The target, an ABM domain-containing protein from Candidatus Nanohaloarchaea, offers the binder a surface of two parts. On its strands lies a cluster of aromatic side chains with acidic residues among them. Beside this cluster run loops that add a proline, a few charged residues and some small polar ones. The binder is a small helical protein of 63 residues. All structures and outcomes described here are computed, not measured: they are a model's likely but unverified predictions.

Target sequence: MTDVKLSYCEVKPGKAEKLRSWYRELQQRSDEVEESLKHEKMFTETAFIQEYRDDKFLFVYMESEDINEAEEAGNEEKFDIDEEHHEVLNNCLTGDWSTLEAIGHMTSPER

Starting binder sequence: NPDDPNSFEGQIKINKAKYLAREYKKKYGDDSYIDELAELLLRERGVTPDQLRAIIAEMRAAQ

Here is the predicted structure of the unmutated complex.
Amino acid sequence: MTDVKLSYCEVKPGKAEKLRSWYRELQQRSDEVEESLKHEKMFTETAFIQEYRDDKFLFVYMESEDINEAEEAGNEEKFDIDEEHHEVLNNCLTGDWSTLEAIGHMTSPER
Amino acid sequence: NPDDPNSFEGQIKINKAKYLAREYKKKYGDDSYIDELAELLLRERGVTPDQLRAIIAEMRAAQ
């Protein structure tokens, strides 16, 4: 049974391009990211940037069997890429997250 | 509606206020920031007195 979470946090002024560049680097280091996601038991993590007026926000969508356990496992920072990721987020984000209400989750068995 | 805490604008307002409060706490290193922060949040950021009390309580509990 899949658990889902969509949360967002404000991006600090002038930090959006650093954040975009970091996510591009994550795509290039896919083997390391896969090992981290396997350890956390995080099925999917997808990041978006949204502008609203003069502000920018990072939205993160996650899927796991248990999001809380996956996040706790990620906080262990078992891999160097985990530490690097959290350092980038701490540098680029204000740190206050809001979580949206999930009102439906439908998936096809033929992915 | 920034006055609705469940709206997107309301969440943004509260989260900005929390971030500002944490930055003030780091700057002063004690509770001397509270009067200056309270004036800023009430006057310039449109935080209600109840929201201000909740933010201050959170800052004190996070010590």

In the starting model, helix 1 of the binder makes all the steady contacts. F8 and I12 cover the target's aromatic strand residues: F8 packs against Y8 and Y52, and I12 against Y52 and F57. E9 hydrogen-bonds to Y52 and pairs with R53, while K16 forms salt bridges with the target's E10 and D55. Further along, N15, K18, Y19 and R22 meet the loop around T94 and D96, and Q11 and N15 both hydrogen-bond to S98. This design is the first reference, and each trial is compared with the reference of its moment.

Trial 1 makes the mutation Y19Q on helix 1. Predicted annotation for Y19Q: strongly affinity-reducing. In the reference, the ring of Y19 packs against the target's T94; the model gives Q19 no reliable placement. Glutamine is polar and has no ring, so it probably covers this spot less well. The reference is unchanged.

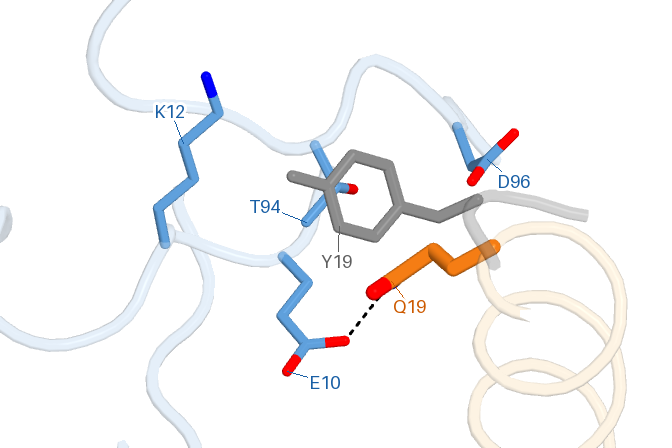
Y19Q in close-up, with the old side chain in gray, the new one in orange, and the target's E10, K12, T94 and D96 in blue. Dashes in these pictures mark polar contacts in a single prediction; only those that persist from model to model count as bonds in the text.

Trial 2 makes the mutation N15G, also on helix 1. The predicted interface score for N15G against the target is likely far worse than that of the reference. N15 packs against the target's D96 and hydrogen-bonds to S98. Glycine has no side chain to do either, and it also tends to loosen a helix, which may add to the loss. The starting design remains the reference.

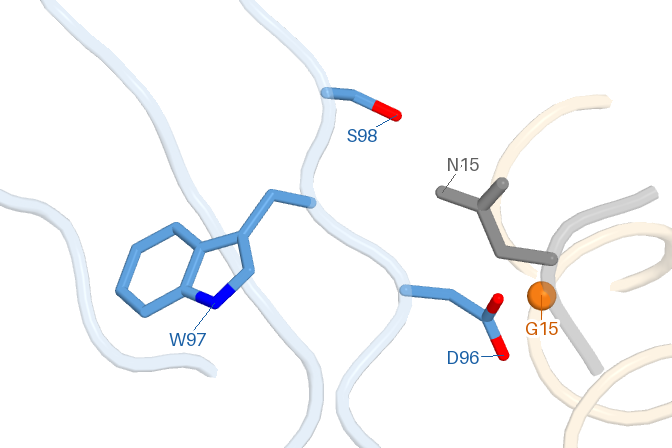
N15G in close-up, with the target's D96, W97 and S98.

Trial 3 makes the mutation K18M. Affinity after K18M is predicted to stand below that of the reference, a plain drop rather than a large one. K18 lies against the target's D96, and M18 has no dependable position in the model. Methionine is similar in length but uncharged, so the likely cost is a positive charge beside an acidic residue. K18 stays.

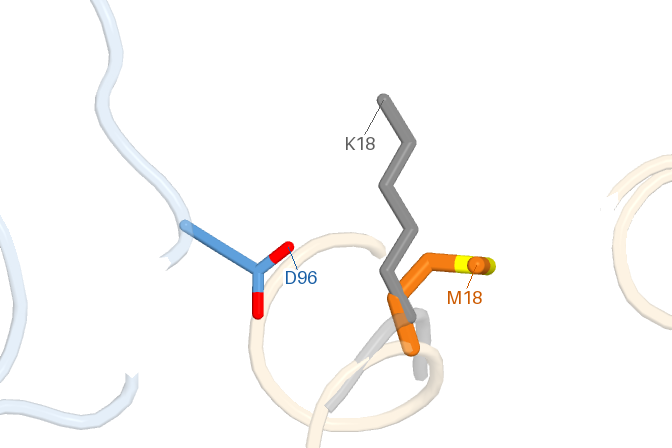
K18M in close-up, with the target's D96.

Trial 4 makes the mutation F8Y, near the start of helix 1. Predicted annotation for F8Y: strongly affinity-reducing. F8 packs on the target's Y8 and Y52, and the model cannot settle where the new tyrosine goes. The two side chains differ only by a hydroxyl group, so the inference is that this greasy contact has little room for an added polar group. The reference keeps F8.

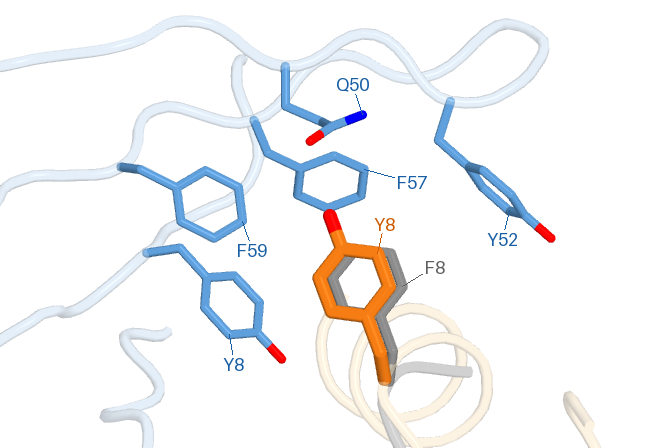
F8Y in close-up, with the target's Y8, Q50, Y52, F57 and F59.

Trial 5 tests the same position with F8A. The predicted interface score for F8A is likely far worse than that of the reference. Here the whole ring that packs on the target's Y8 and Y52 is removed, and alanine is probably too small to fill the space. The reference is still the starting design.

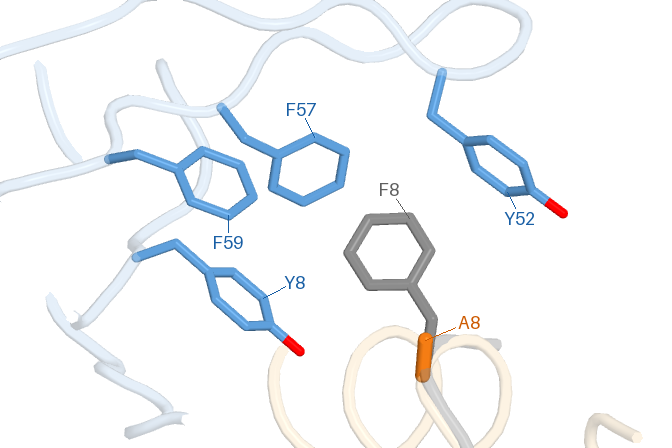
F8A in close-up, laid onto the earlier design's pose, with the target's Y8, Y52, F57 and F59.

Trial 6 combines Y19W with R43E, the second on helix 2. Affinity after Y19W + R43E is predicted to stand above that of the reference, by a plain margin. Y19 touches only T94, whereas W19 packs on both P13 and T94 of the target. A larger aromatic surface suits a proline and a threonine, which is a likely reason for the gain. Position 43 has no steady target contact before or after, but the two mutations are not tested apart, so its share is unknown. The double mutant becomes the reference.

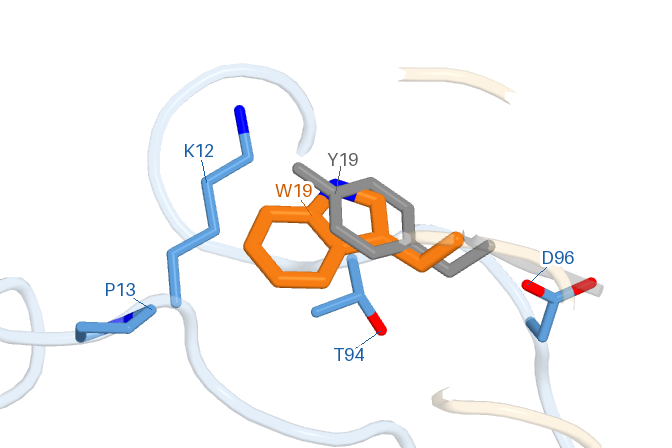
Y19W in close-up, with the target's K12, P13, T94 and D96.

Trial 7 makes three mutations on helix 1: F8L, K16L and W19Q. Predicted annotation for F8L + K16L + W19Q: strongly affinity-reducing. The reference uses F8 against the target's Y8 and Y52, K16 in salt bridges with E10 and D55, and W19 against P13 and T94. None of the three replacements is placed with confidence. Together they remove two aromatic rings and a positive charge, though the trial cannot say which loss matters most. The reference stands.

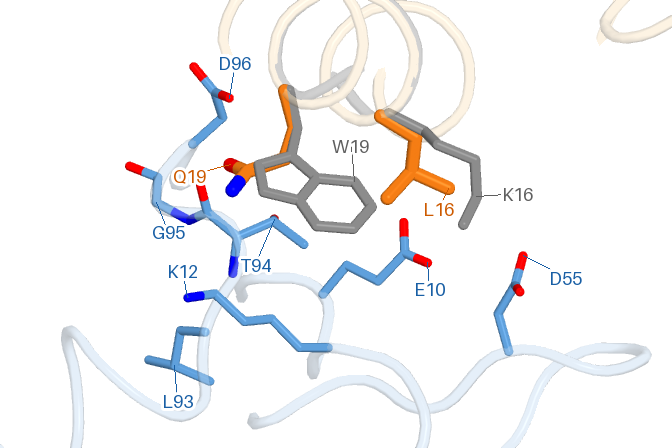
W19Q and K16L in close-up, laid onto the earlier design's pose, with the target's E10, K12, D55, L93, T94, G95 and D96.

Trial 8 returns to F8Y, now in the reference that carries W19 and E43. The predicted interface score for F8Y is again likely far worse than that of the reference. F8 still packs on the target's Y8 and Y52, and Y8 of the binder again lacks a trustworthy pose. The added hydroxyl seems as unwelcome here as in the starting design, so F8 is kept.

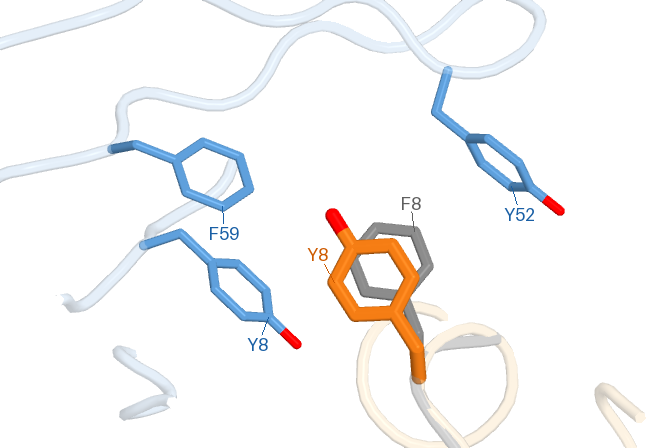
F8Y in close-up, laid onto the earlier design's pose, with the target's Y8, Y52 and F59.

Trial 9 combines W19R, R22K and K26E, all on helix 1. Affinity after W19R + R22K + K26E is predicted to stand far below that of the reference. W19 packs on the target's P13 and T94, while R22 hydrogen-bonds to the backbone of T94 and forms a salt bridge with D96; K26 makes no steady contact. Swapping a broad aromatic for a charged chain at 19 is a likely part of the damage, but the three effects are not separated. None of the mutations is carried forward.

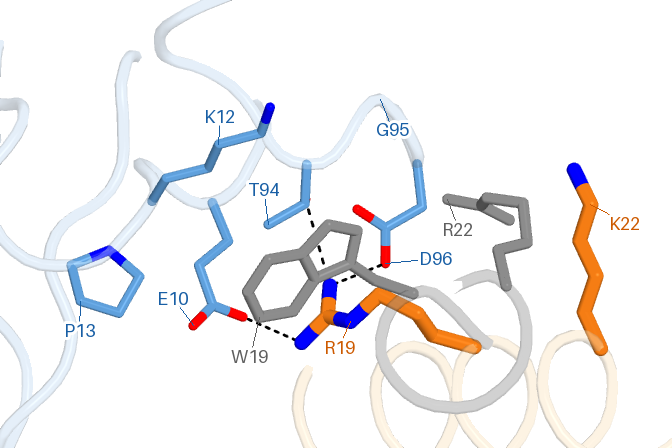
W19R and R22K in close-up, with the target's E10, K12, P13, T94, G95 and D96.

Trial 10 pairs E9D on helix 1 with R60E on helix 3. Predicted annotation for E9D + R60E: affinity-neutral. E9 hydrogen-bonds to the target's Y52 in the reference. D9 keeps that bond, packs on Y52 and forms a salt bridge with R53, and W19 also gains a contact with K12. Aspartate keeps the negative charge, which fits the neighboring arginine, yet these extra contacts bring no predicted gain, and the model does not show why. R60 and E60 both lack steady target contacts. The reference keeps E9 and R60.

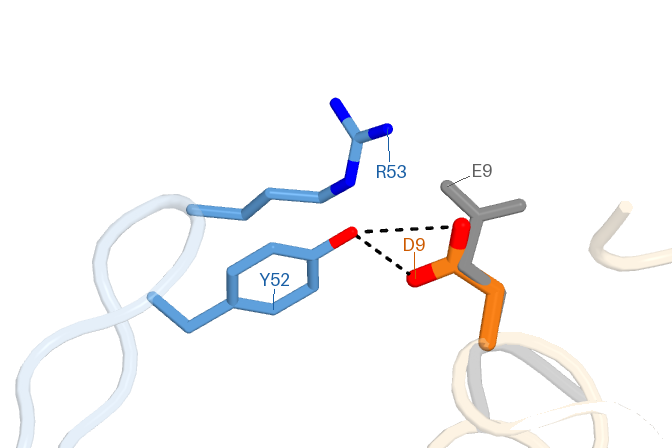
E9D in close-up, with the target's Y52 and R53.

Trial 11 makes E9R, K16R and R22E together. The predicted interface score for E9R + K16R + R22E is likely far worse than that of the reference. E9 bonds to the target's Y52, K16 pairs with E10 and D55, and R22 pairs with D96. K16R preserves charge, but the other two mutations reverse it, placing a positive side chain near R53 and a negative one near D96. That repulsion is a probable cause, though no single mutation can be blamed. The reference holds.

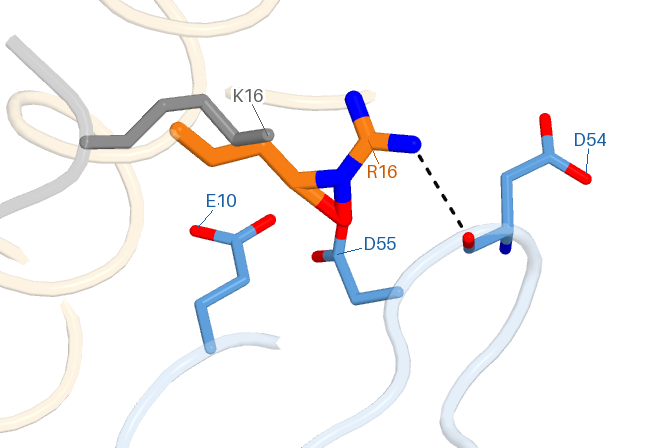
K16R in close-up, with the target's E10, D54 and D55.

Trial 12 combines E9Q and K16P. Affinity after E9Q + K16P is predicted to stand far below that of the reference. E9 bonds to the target's Y52, and K16 forms salt bridges with E10 and D55; neither new residue has a confident placement. Proline in the middle of a helix usually disrupts it, and that is the likeliest trouble, although E9Q also removes a charge. Both mutations are dropped.

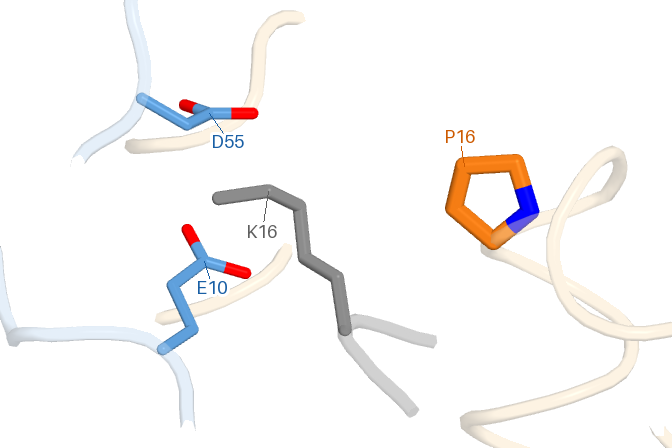
K16P in close-up, laid onto the earlier design's pose, with the target's E10 and D55.

Trial 13 makes the single mutation I12M. Predicted annotation for I12M: strongly affinity-reducing. I12 packs among the target's Y8, Y52 and F57. Methionine is also hydrophobic, but it is unbranched and more flexible, so it may fill the same space less firmly. I12 remains in the reference.

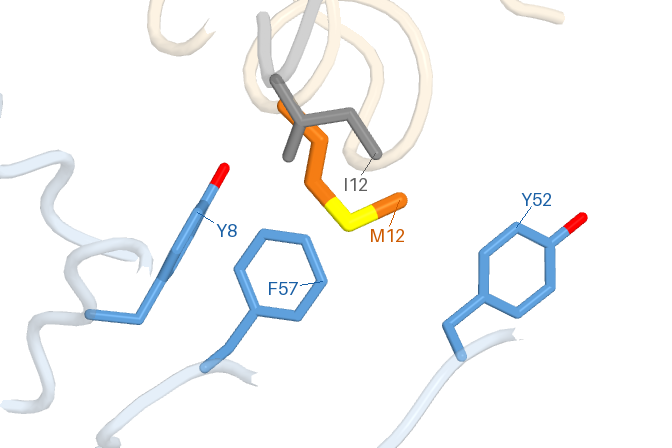
I12M in close-up, with the target's Y8, Y52 and F57.

Trial 14 combines F8Y, E9D and K16V. The predicted interface score for F8Y + E9D + K16V is likely far worse than that of the reference. The residues replaced meet the target's Y8 and Y52 (F8), Y52 (E9), and E10 with D55 (K16). F8Y is already predicted to be harmful alone, which may be enough to explain the result; K16V also gives up a charge facing two acids. The reference does not change.

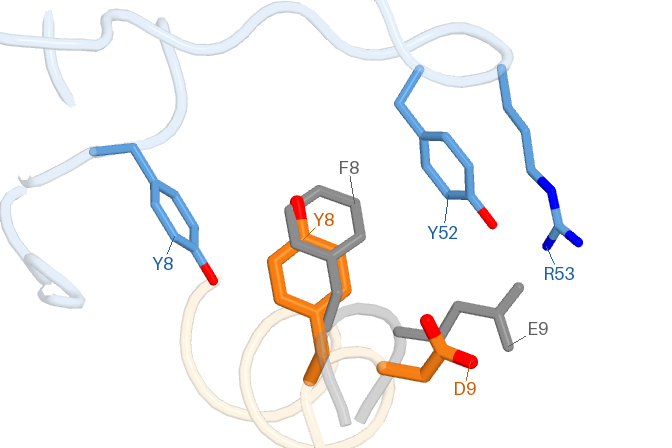
F8Y and E9D in close-up, laid onto the earlier design's pose, with the target's Y8, Y52 and R53.

Trial 15 makes E9D, K27E and R60E. Affinity after E9D + K27E + R60E is predicted to stand above that of the reference, by a plain margin. D9 hydrogen-bonds to and packs on the target's Y52, and pairs with R53. Those contacts also appear in trial 10, where E9D + R60E alone is level with this same reference. The difference therefore points to K27E in this setting, yet neither K27 nor E27 steadily touches the target, so the contacts leave its benefit unexplained. All three mutations enter the reference.

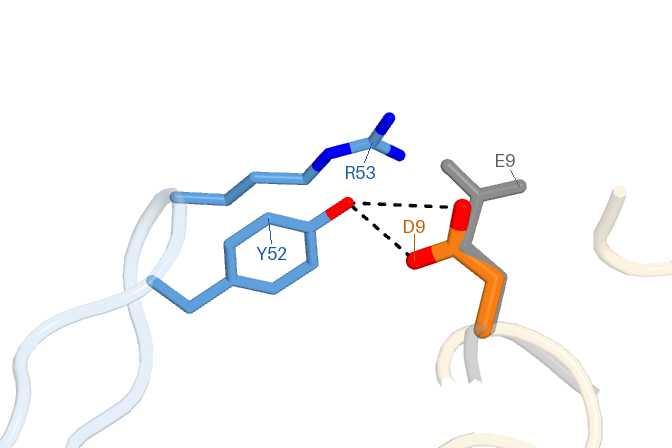
E9D in close-up, with the target's Y52 and R53.

Trial 16 combines I12V and R22K. Predicted annotation for I12V + R22K: strongly affinity-reducing. I12 packs on the target's Y52 and F57, and R22 holds the backbone of T94 and the charge of D96. Valine is smaller than isoleucine and probably covers less of the aromatic surface. Lysine keeps the charge of R22 but has fewer groups for hydrogen bonding; the two effects remain entangled. The reference keeps I12 and R22.

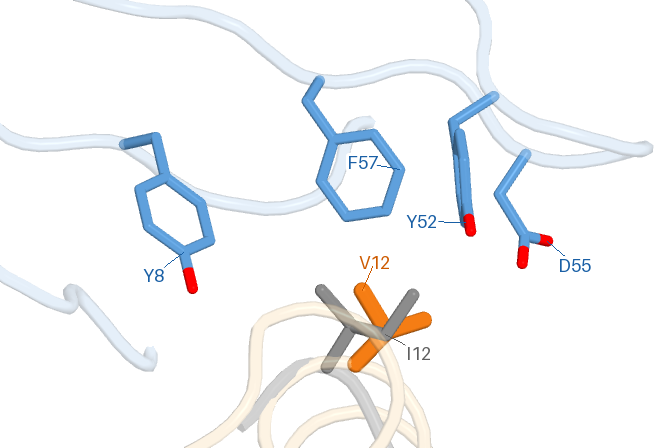
I12V in close-up, with the target's Y8, Y52, D55 and F57.

Trial 17 makes the single mutation K16H. The predicted interface score for K16H is likely far better than that of the reference. K16 packs on the target's E10 and forms salt bridges with E10 and D55; H16 packs on E10 and hydrogen-bonds to it, without a contact to D55. On paper this looks like a loss, so the contact list does not explain the size of the gain. One possibility is that the shorter, more rigid ring sits more securely against E10 than a long, flexible lysine. K16H is carried forward.

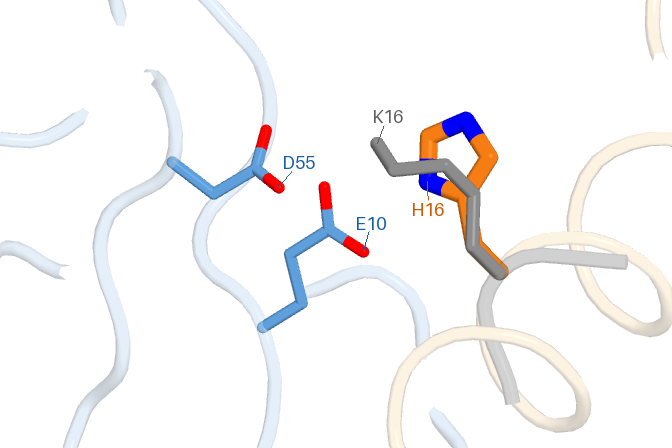
K16H in close-up, with the target's E10 and D55.

The overall best is the design from trial 17, which carries E9D, K16H, Y19W, K27E, R43E and R60E. It is predicted to be far better than the starting design, with a confidently modelled interface.

Final binder sequence: NPDDPNSFDGQIKINHAKWLAREYKKEYGDDSYIDELAELLLEERGVTPDQLRAIIAEMEAAQ

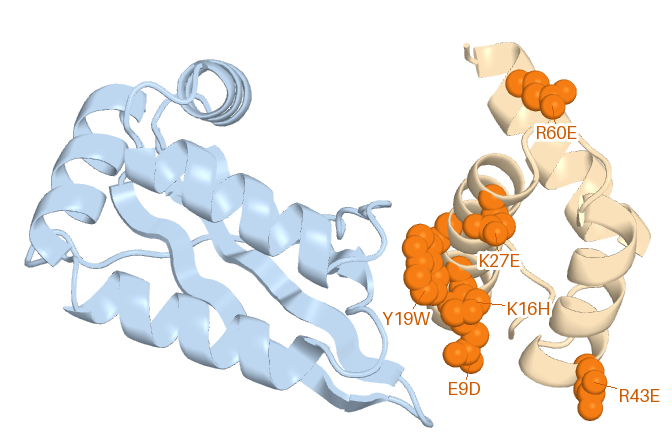
The whole final complex, with the target in pale blue, the binder in pale orange, and the side chains that differ from the start as orange spheres.

Taken together, the predictions favor a binder whose helix 1 matches the target's surface piece by piece. Against the aromatic residues Y8, Y52 and F57, they favor F8 and I12. Position 8 calls for a ring without a hydroxyl, since both tyrosine and alanine fail there alone. Position 12 calls for isoleucine: methionine fails alone, and valine fails in company with R22K. Against P13 and T94, a broad aromatic at 19 is favored, with tryptophan the best seen, though it arrives with R43E; glutamine is poor there even by itself.

Near D96 and S98, the model favors keeping N15 for its polar side chain and K18 for its positive charge. R22 also looks worth keeping, though its replacements are tried only alongside other mutations. Beside Y52 and R53, an acidic residue at 9 fits, and aspartate is at least tolerated. Facing E10, histidine at 16 is strongly favored over lysine; leucine, arginine, proline and valine appear only in failing combinations, so their own effects stay uncertain. In the final model, R45 on helix 2 pairs with D55, the acid that H16 does not contact.

What to avoid, on these predictions, is trimming or adding polarity to the greasy contacts, and removing positive charge near D96. Mutations away from the interface deserve some attention too: K27E seems to help without touching the target, for reasons the model does not reveal.